# Mutating a nanobody against a bacterial elongation factor-like protein

The starting design is a nanobody that rests all three of its binding loops, the CDRs, on a bacterial translation elongation factor-like protein. Every structure and every effect on binding described here comes from computation, with no experiment behind it.

Target: MKEQKPIGEVTHFYGHLGVAIVKFNKVVTVGTTLRFKGATTDFEETVGSMQYDHKSVEGAKKGQEVGLKVKQKAREGDLVFQV

Starting nanobody: EVQLQASGGGLVQAGGSLRLSCAASGSFSGKIVMAWYRQSPGKERELVAKSIPDYAIYADSVKGRFTISNDAAKNTVDLQMNSLKPEDTAVYYCNAELVSYYGGGEIVRDVWGQGTQVTVSS

Predicted starting complex, target first:
């Protein structure tokens, strides 16, 4: 059992849309399984779709904020890890 | 309070293009999610496109043909409609969802603009 470094952070969450905006610190692609974790948050989500600048993309580049559809509630400040 | 003013509708031949524009006025301290809906006679109002700064949602029937865009400096949302088809004929409505956070939850309230007619002839 080991600690992982976060690969991103939730910067905005739109609960009624089911969209989290995440700033990633490494390349992340559609199909990656992510863990969202914060004070009230702990769930896994496999990336089904990802958008940057209103366009679908296959992956996030380092430092990009991207939109992800998620099925569970996240909050601003939640950390994101690769599973 | 936020008020919406829609413009840009009209008559166009199939295959043509139109650009709708919606301007928001007033003030709101929370987040605003701008959208376009449409309604054909005898049908329910349906989502066409919804926009936040980094993410857009489109109805399947318009993907690849319509583009939603925001100008935060002008508080406008535009819908560029290309490759128009007769089935796109409808009254188009601008919508703003006013999102605020209270007690750890979201409170969402809708504001609607007046409709603008789009007619696509064959």
């Amino acid at each position: 059992m080991k600690e992982q470094k976060p690969i991103g952070e939730v910067t905005h969450f739109y609960g009624h849309l089911g969209v989290a905006i995440v700033k990633f610190n490494k390349v992340v692609t559609v199909g990656t399984t992510l863990r969202f974790k914060g004070a009230t948050t702990d769930f896994e989500e496999t990336v089904g779709s990802m958008q940057y600048d209103h366009k679908s993309v296959e992956g996030a580049k380092k430092g990009q904020e991207v939109g992800l559809k998620v099925k569970q509630k996240a909050r601003e400040g939640d950390l994101v890890f690769q599973v | 309070e936020v008020q919406l003013q829609a413009s840009g509708g009209g008559l166009v031949q199939a295959g043509g293009s139109l650009r709708l524009s919606c301007a928001a006025s007033g003030s709101f301290s929370g987040k605003i999610v701008m959208a376009w809906y449409r309604q054909s006679p005898g049908k329910e109002r349906e989502l066409v496109a919804k926009s936040i700064p980094d993410y857009a949602i489109y109805a399947d029937s318009v993907k690849g043909r319509f583009t939603i865009s925001n100008d935060a400096a002008k508080n406008t949302v535009d819908l560029q409609m290309n490759s128009l088809k007769p089935e796109d004929t409808a009254v188009y409505y601008c919508n703003a969802e006013l999102v605020s956070y209270y007690g750890g939850g979201e409170i969402v309230r809708d504001v609607w603009g007046q409709g603008t007619q789009v007619t696509v002839s064959s």

Residues are numbered sequentially along each chain, not by an antibody scheme. CDR1 leans on target Tyr14, and its Lys31 forms a salt bridge with target Glu76. CDR2 lies against the target's strands and the loop carrying Gln51 and His54. CDR3 meets the short target helix from Gly15 to Leu17. Each step mutates the best design so far.

## Y55D

What happens when aspartate replaces CDR2's Tyr55, which lies against target Val19, Gln51 and Gly67? The predicted effect is strongly negative, and the nanobody can no longer be placed reliably. A short, charged side chain probably covers this partly nonpolar patch poorly.

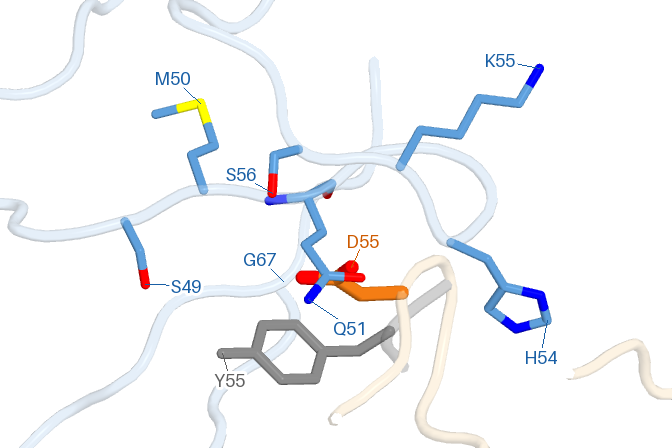
Y55D overlaid on the earlier pose near target Gln51 and Gly67, with the old side chain gray, the new one orange and target residues blue. Each close-up shows one of several predicted models, with close polar atoms joined by dashes; some don't hold up in repeat predictions, and the text doesn't count them.

## Y101T

CDR3's Tyr101 hydrogen-bonds to the backbone of target Phe13. How does threonine fare here? It comes out behind in the prediction, with an uncertain binding geometry. Its hydroxyl likely sits too close to the main chain to reach.

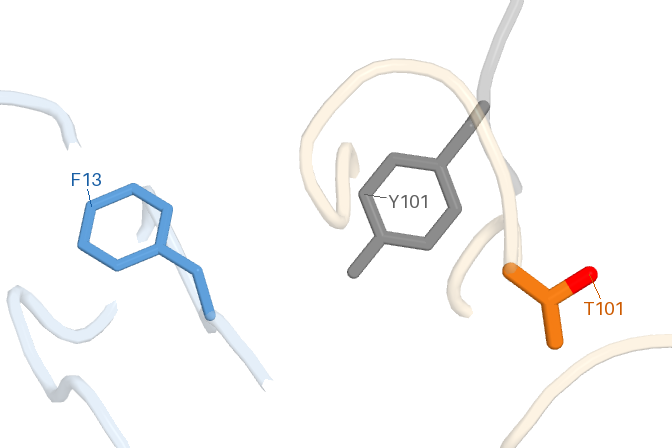
Y101T overlaid on the earlier pose, beside target Phe13.

## Y101V

And if valine takes Tyr101's place opposite target Phe13? This mutation is predicted to be deleterious, and no dependable arrangement emerges. Valine's side chain cannot hydrogen-bond, which may explain the loss.

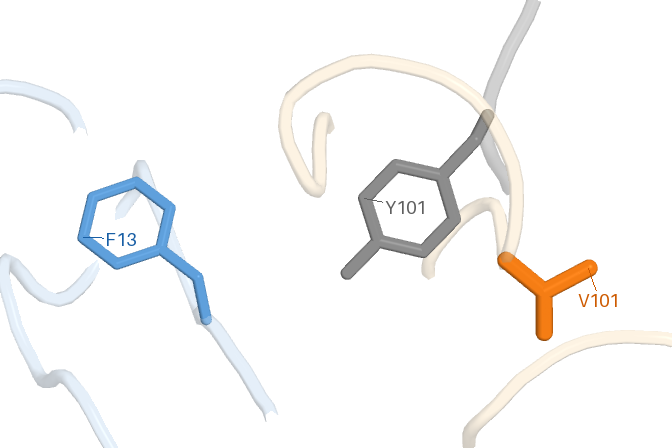
Y101V overlaid on the earlier pose, beside target Phe13.

## I52V

Binder Ile52 touches target Tyr14, and its backbone hydrogen-bonds to target His54. What does trimming it to valine do? The change is predicted to be neutral and is not kept. Both contacts survive, so the extra carbon seems dispensable in this design. Nearby, binder Tyr55 gains a hydrogen bond to target Ser49, while binder Ser51 loses one to target His54.

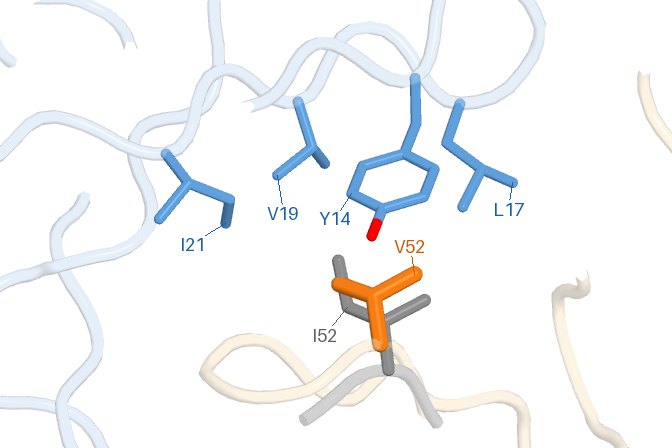
I52V with target Tyr14, Leu17, Val19 and Ile21.

## Y101I

How does isoleucine compare with binder Tyr101 and its bond to target Phe13? By the model, the variant is less likely to bind, and its placement is unclear. More nonpolar bulk than valine offers apparently does not replace the hydrogen bond.

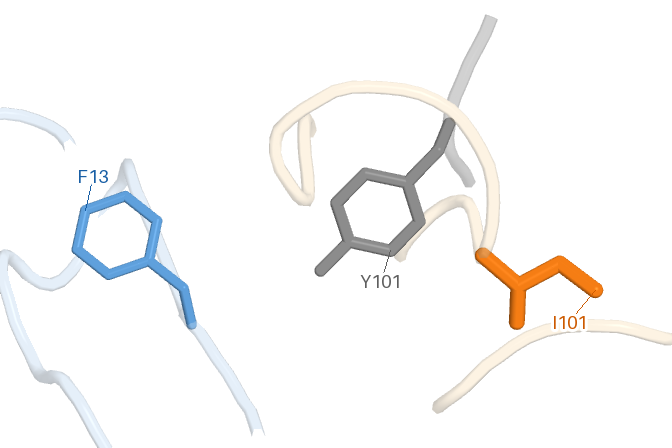
Y101I overlaid on the earlier pose, beside target Phe13.

## V108Y

CDR3's Val108 sits against target His16. What does a tyrosine do there? The predicted effect is negative, with no trustworthy geometry to inspect. The ring may be too large for the space beside the helix.

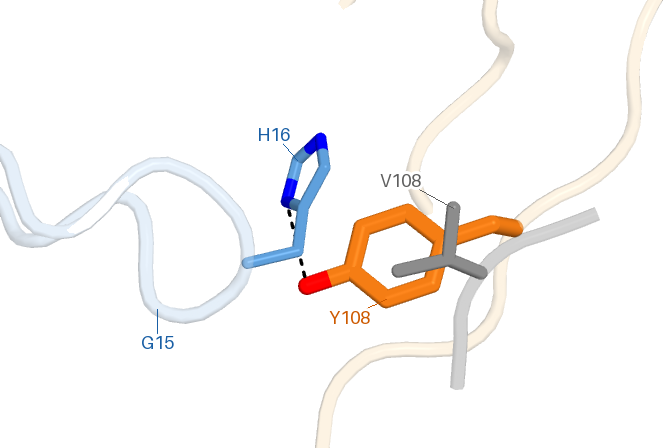
V108Y with target Gly15 and His16.

## V99Y

What about tyrosine in place of binder Val99, which only grazes target His16? It comes out behind in the prediction. The model cannot settle on a docking, so crowding near the helix is only a guess at the cause.

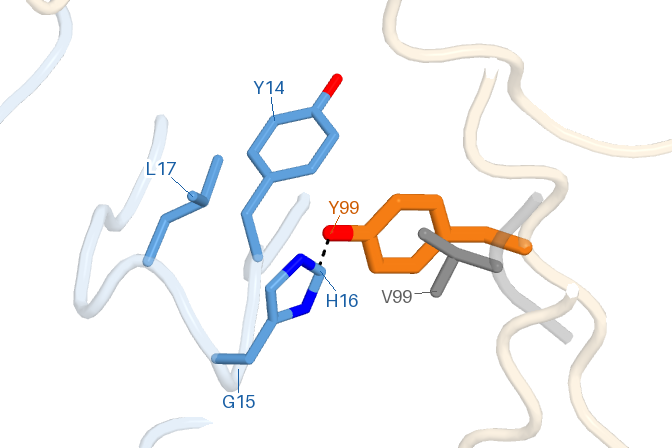
V99Y with target Tyr14 through Leu17.

## E106R

Binder Glu106 nestles against target Gly15 and hydrogen-bonds to the backbone of Gly15 and His16. What follows from reversing its charge with arginine? The variant is far less likely to bind, by the model, and has no well-defined position. Backbone NH groups at the start of a helix favor an acceptor such as carboxylate, a role that arginine presumably cannot fill.

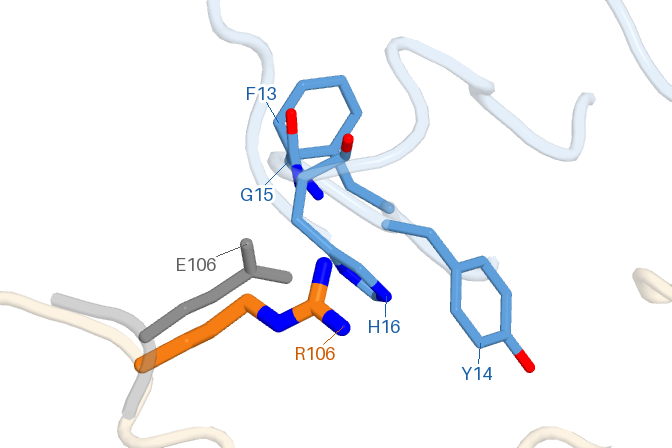
E106R overlaid on the earlier pose, near target Gly15 and His16.

## Y101L

What if leucine replaces Tyr101, the binder's link to target Phe13? The prediction is negative, and the complex is again uncertain. Like threonine, valine and isoleucine, leucine lacks a hydroxyl at the end of a long ring, plausibly their shared problem.

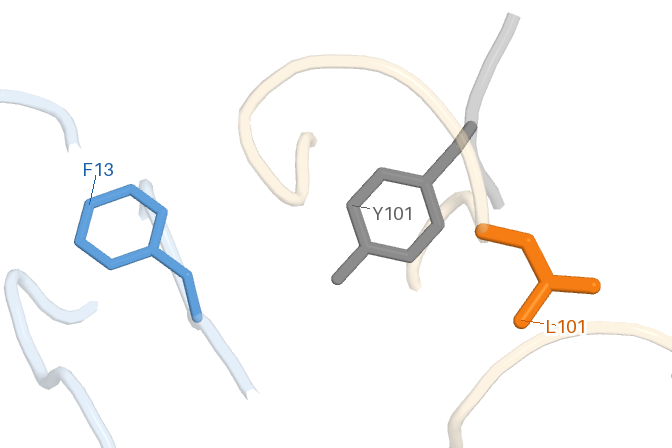
Y101L overlaid on the earlier pose, beside target Phe13.

## D54S

CDR2's Asp54 sits near target Glu65, which is also negatively charged. How does serine compare? It comes out ahead in the prediction and becomes the best design so far.

Ser54 hydrogen-bonds to the backbone of target Glu65, touches Val66 and pairs backbone to backbone with target His54. Removing the repulsion probably lets the loop settle closer. Binder Ile52 now reaches target Leu17, and binder Pro53 trades its bond to target His54 for contact with Tyr14. In CDR3, Gly105 gains a backbone bond to target His16, while Glu106 loses its bonds to the helix.

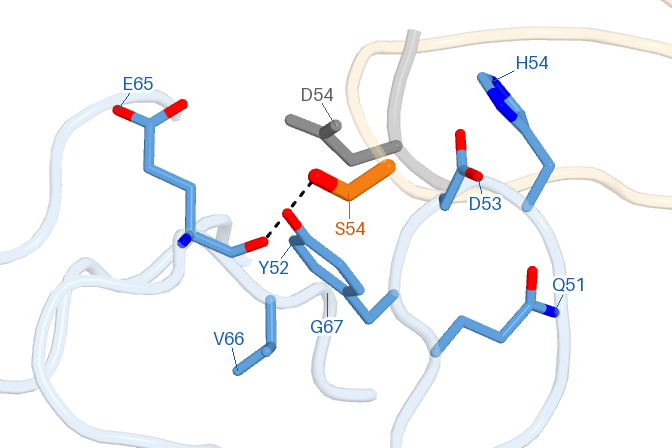
D54S with target His54, Glu65 and Val66.

## A56P

Binder Ala56 touches target His54 and hydrogen-bonds through its backbone to target Gln51. What does proline do here? It is predicted to be strongly deleterious, leaving no reliable binding mode. Proline has no backbone NH and restricts the chain's shape, either of which could break the bond to Gln51.

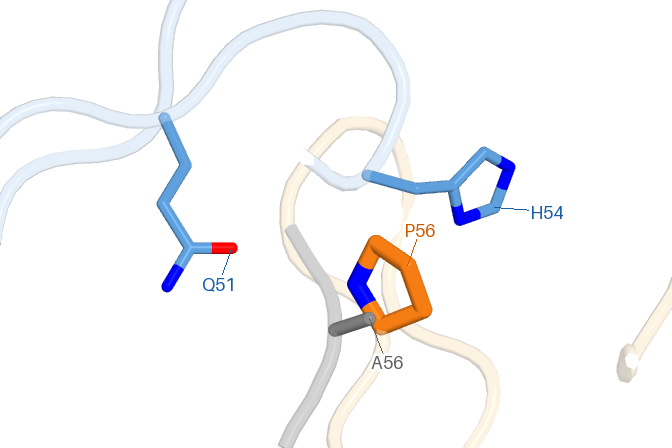
A56P with target Gln51 and His54.

## Y102D

CDR3's Tyr102 has no lasting contact with the target. Does changing it to aspartate matter? The predicted effect is positive, and Y102D joins D54S in the best design so far.

Asp102 makes no consistent contact either, but binder Glu106 regains its hold on target Gly15 and His16. Meanwhile, binder Gly105 and Ile107 let go of target His16, and binder Ile57 leaves target Leu17. The gain may be indirect, arising from a shift in CDR3's shape.

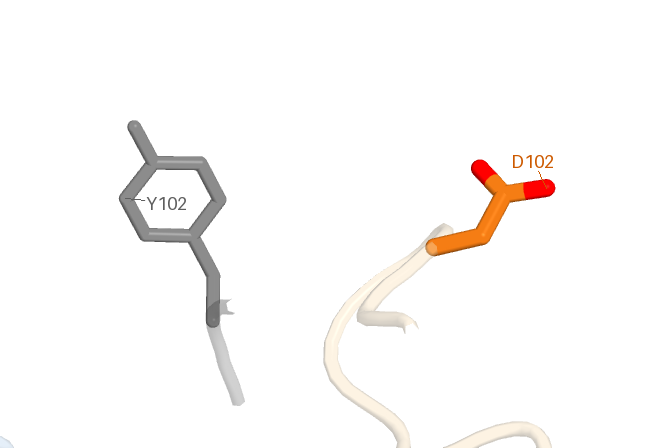
Y102D with the old binder overlaid on the new pose, and no target residue near enough to draw.

## Y55D alongside D54S and Y102D

Binder Tyr55 now touches target Lys69 as well as Val19, Gln51 and Gly67. How does aspartate fare in this setting? It falls far behind in the prediction, with no convincing placement. Losing the ring's broad contact remains the likely cause.

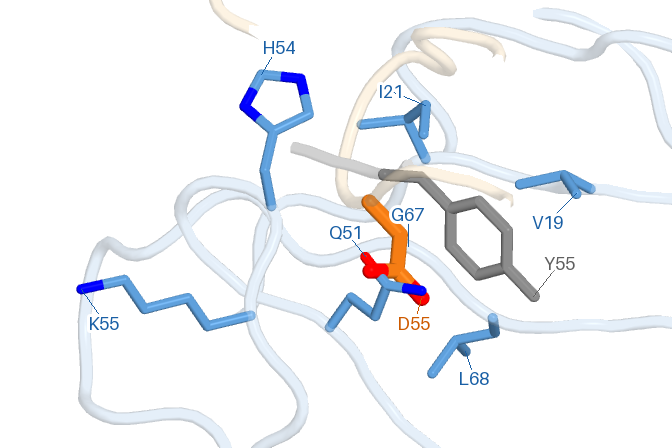
Y55D overlaid on the earlier pose, near target Val19, Gln51 and Gly67.

## S51Y

Binder Ser51 hydrogen-bonds to target His54. What happens when it grows into a tyrosine? The mutation is predicted to be beneficial and is carried forward with D54S and Y102D.

Tyr51 rests against target His54, and binder Ser54 gains another backbone hydrogen bond to that histidine, though binder Lys31 loses touch with target His12. Contact between the rings may be worth more than serine's hydrogen bond.

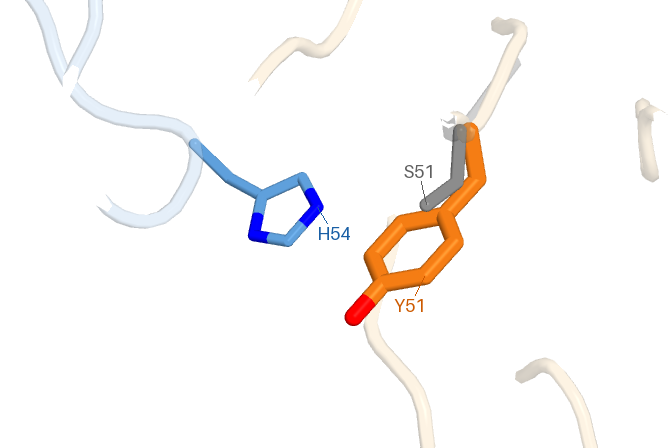
S51Y with target His54.

## E106I

What if nonpolar isoleucine replaces binder Glu106, which bonds to the backbone of target Gly15 and His16? The predicted effect is large and negative. Ile106 makes no sustained contact, although binder Lys31 recovers target His12. Together with the arginine result, this suggests that the helix favors a hydrogen-bond acceptor here.

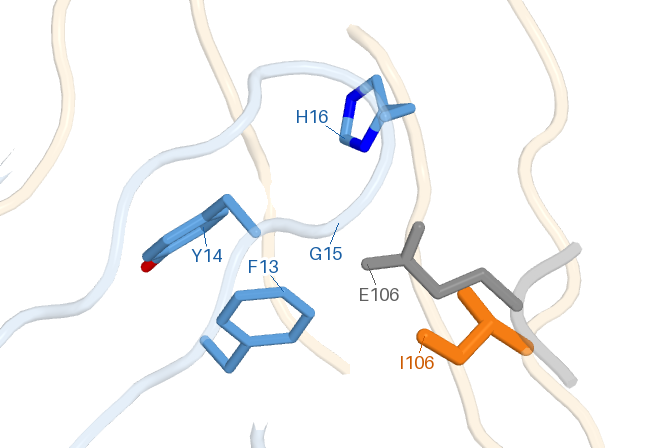
E106I with target Phe13 through His16.

## Y55N

Binder Tyr55 still spans target Val19, Gln51, Gly67 and Lys69. How does uncharged asparagine do? The model rates it much less likely to bind.

Asn55 keeps target Gln51 and Gly67, even hydrogen-bonding to the latter's backbone, but misses Val19 and Lys69. Binder Lys31 also loses target Tyr14 and Glu76, and binder Pro53 loses target His12. Aspartate's charge was therefore probably not the whole problem, since both replacements lack the ring.

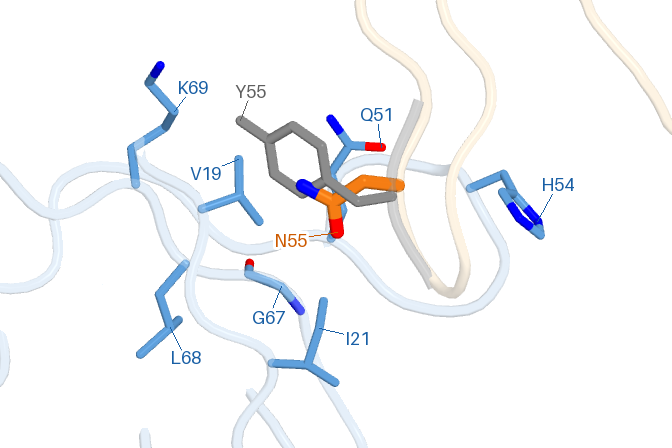
Y55N with target Val19, Gln51, Gly67 and Lys69.

## I52V alongside S51Y, D54S and Y102D

Binder Ile52 now touches target Tyr14, Leu17 and Val19, with its backbone still bonded to target His54. What does valine do here? It comes out behind in the prediction and is dropped. Val52 retains Tyr14 and the backbone bond but loses Leu17 and Val19. The carbon that was dispensable earlier now appears to fill a hydrophobic patch.

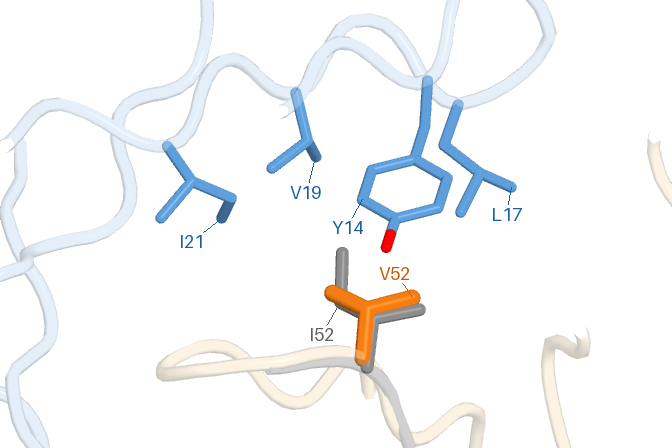
I52V in the updated design, with target Tyr14, Leu17 and Val19.

## The design with S51Y, D54S and Y102D

The best design overall carries S51Y, D54S and Y102D. It comes out far ahead of the start in the prediction, with a confidently modelled interface.

Final nanobody: EVQLQASGGGLVQAGGSLRLSCAASGSFSGKIVMAWYRQSPGKERELVAKYIPSYAIYADSVKGRFTISNDAAKNTVDLQMNSLKPEDTAVYYCNAELVSYDGGGEIVRDVWGQGTQVTVSS

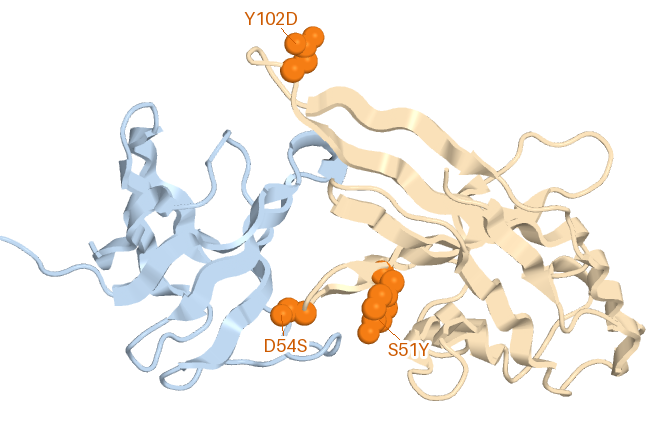
The final complex, with the target pale blue, the binder pale orange and the side chains changed by S51Y, D54S and Y102D as orange spheres.

## What this target wants from a binder

The predictions favor a closely fitted CDR2. That means tyrosine at 51 against target His54, isoleucine at 52 reaching the hydrophobic patch, and a small, neutral serine at 54 near target Glu65. They also favor tyrosine's broad ring at 55 and a backbone at 56 that is free to hydrogen-bond with target Gln51.

In CDR3, they favor glutamate at 106 facing the start of the target helix, and aspartate over tyrosine at 102, apparently for indirect reasons. Tyrosine at 101 outperforms every replacement tried in the starting design, although its bond to target Phe13 is not among the final contacts.

The largest predicted penalties come from shrinking Tyr55 to a small polar residue, removing Glu106's carboxylate and putting proline at 56. The predictions also discourage aspartate at 54, tyrosine in place of valine at 99 or 108, and shortening Ile52 once it reaches target Leu17 and Val19.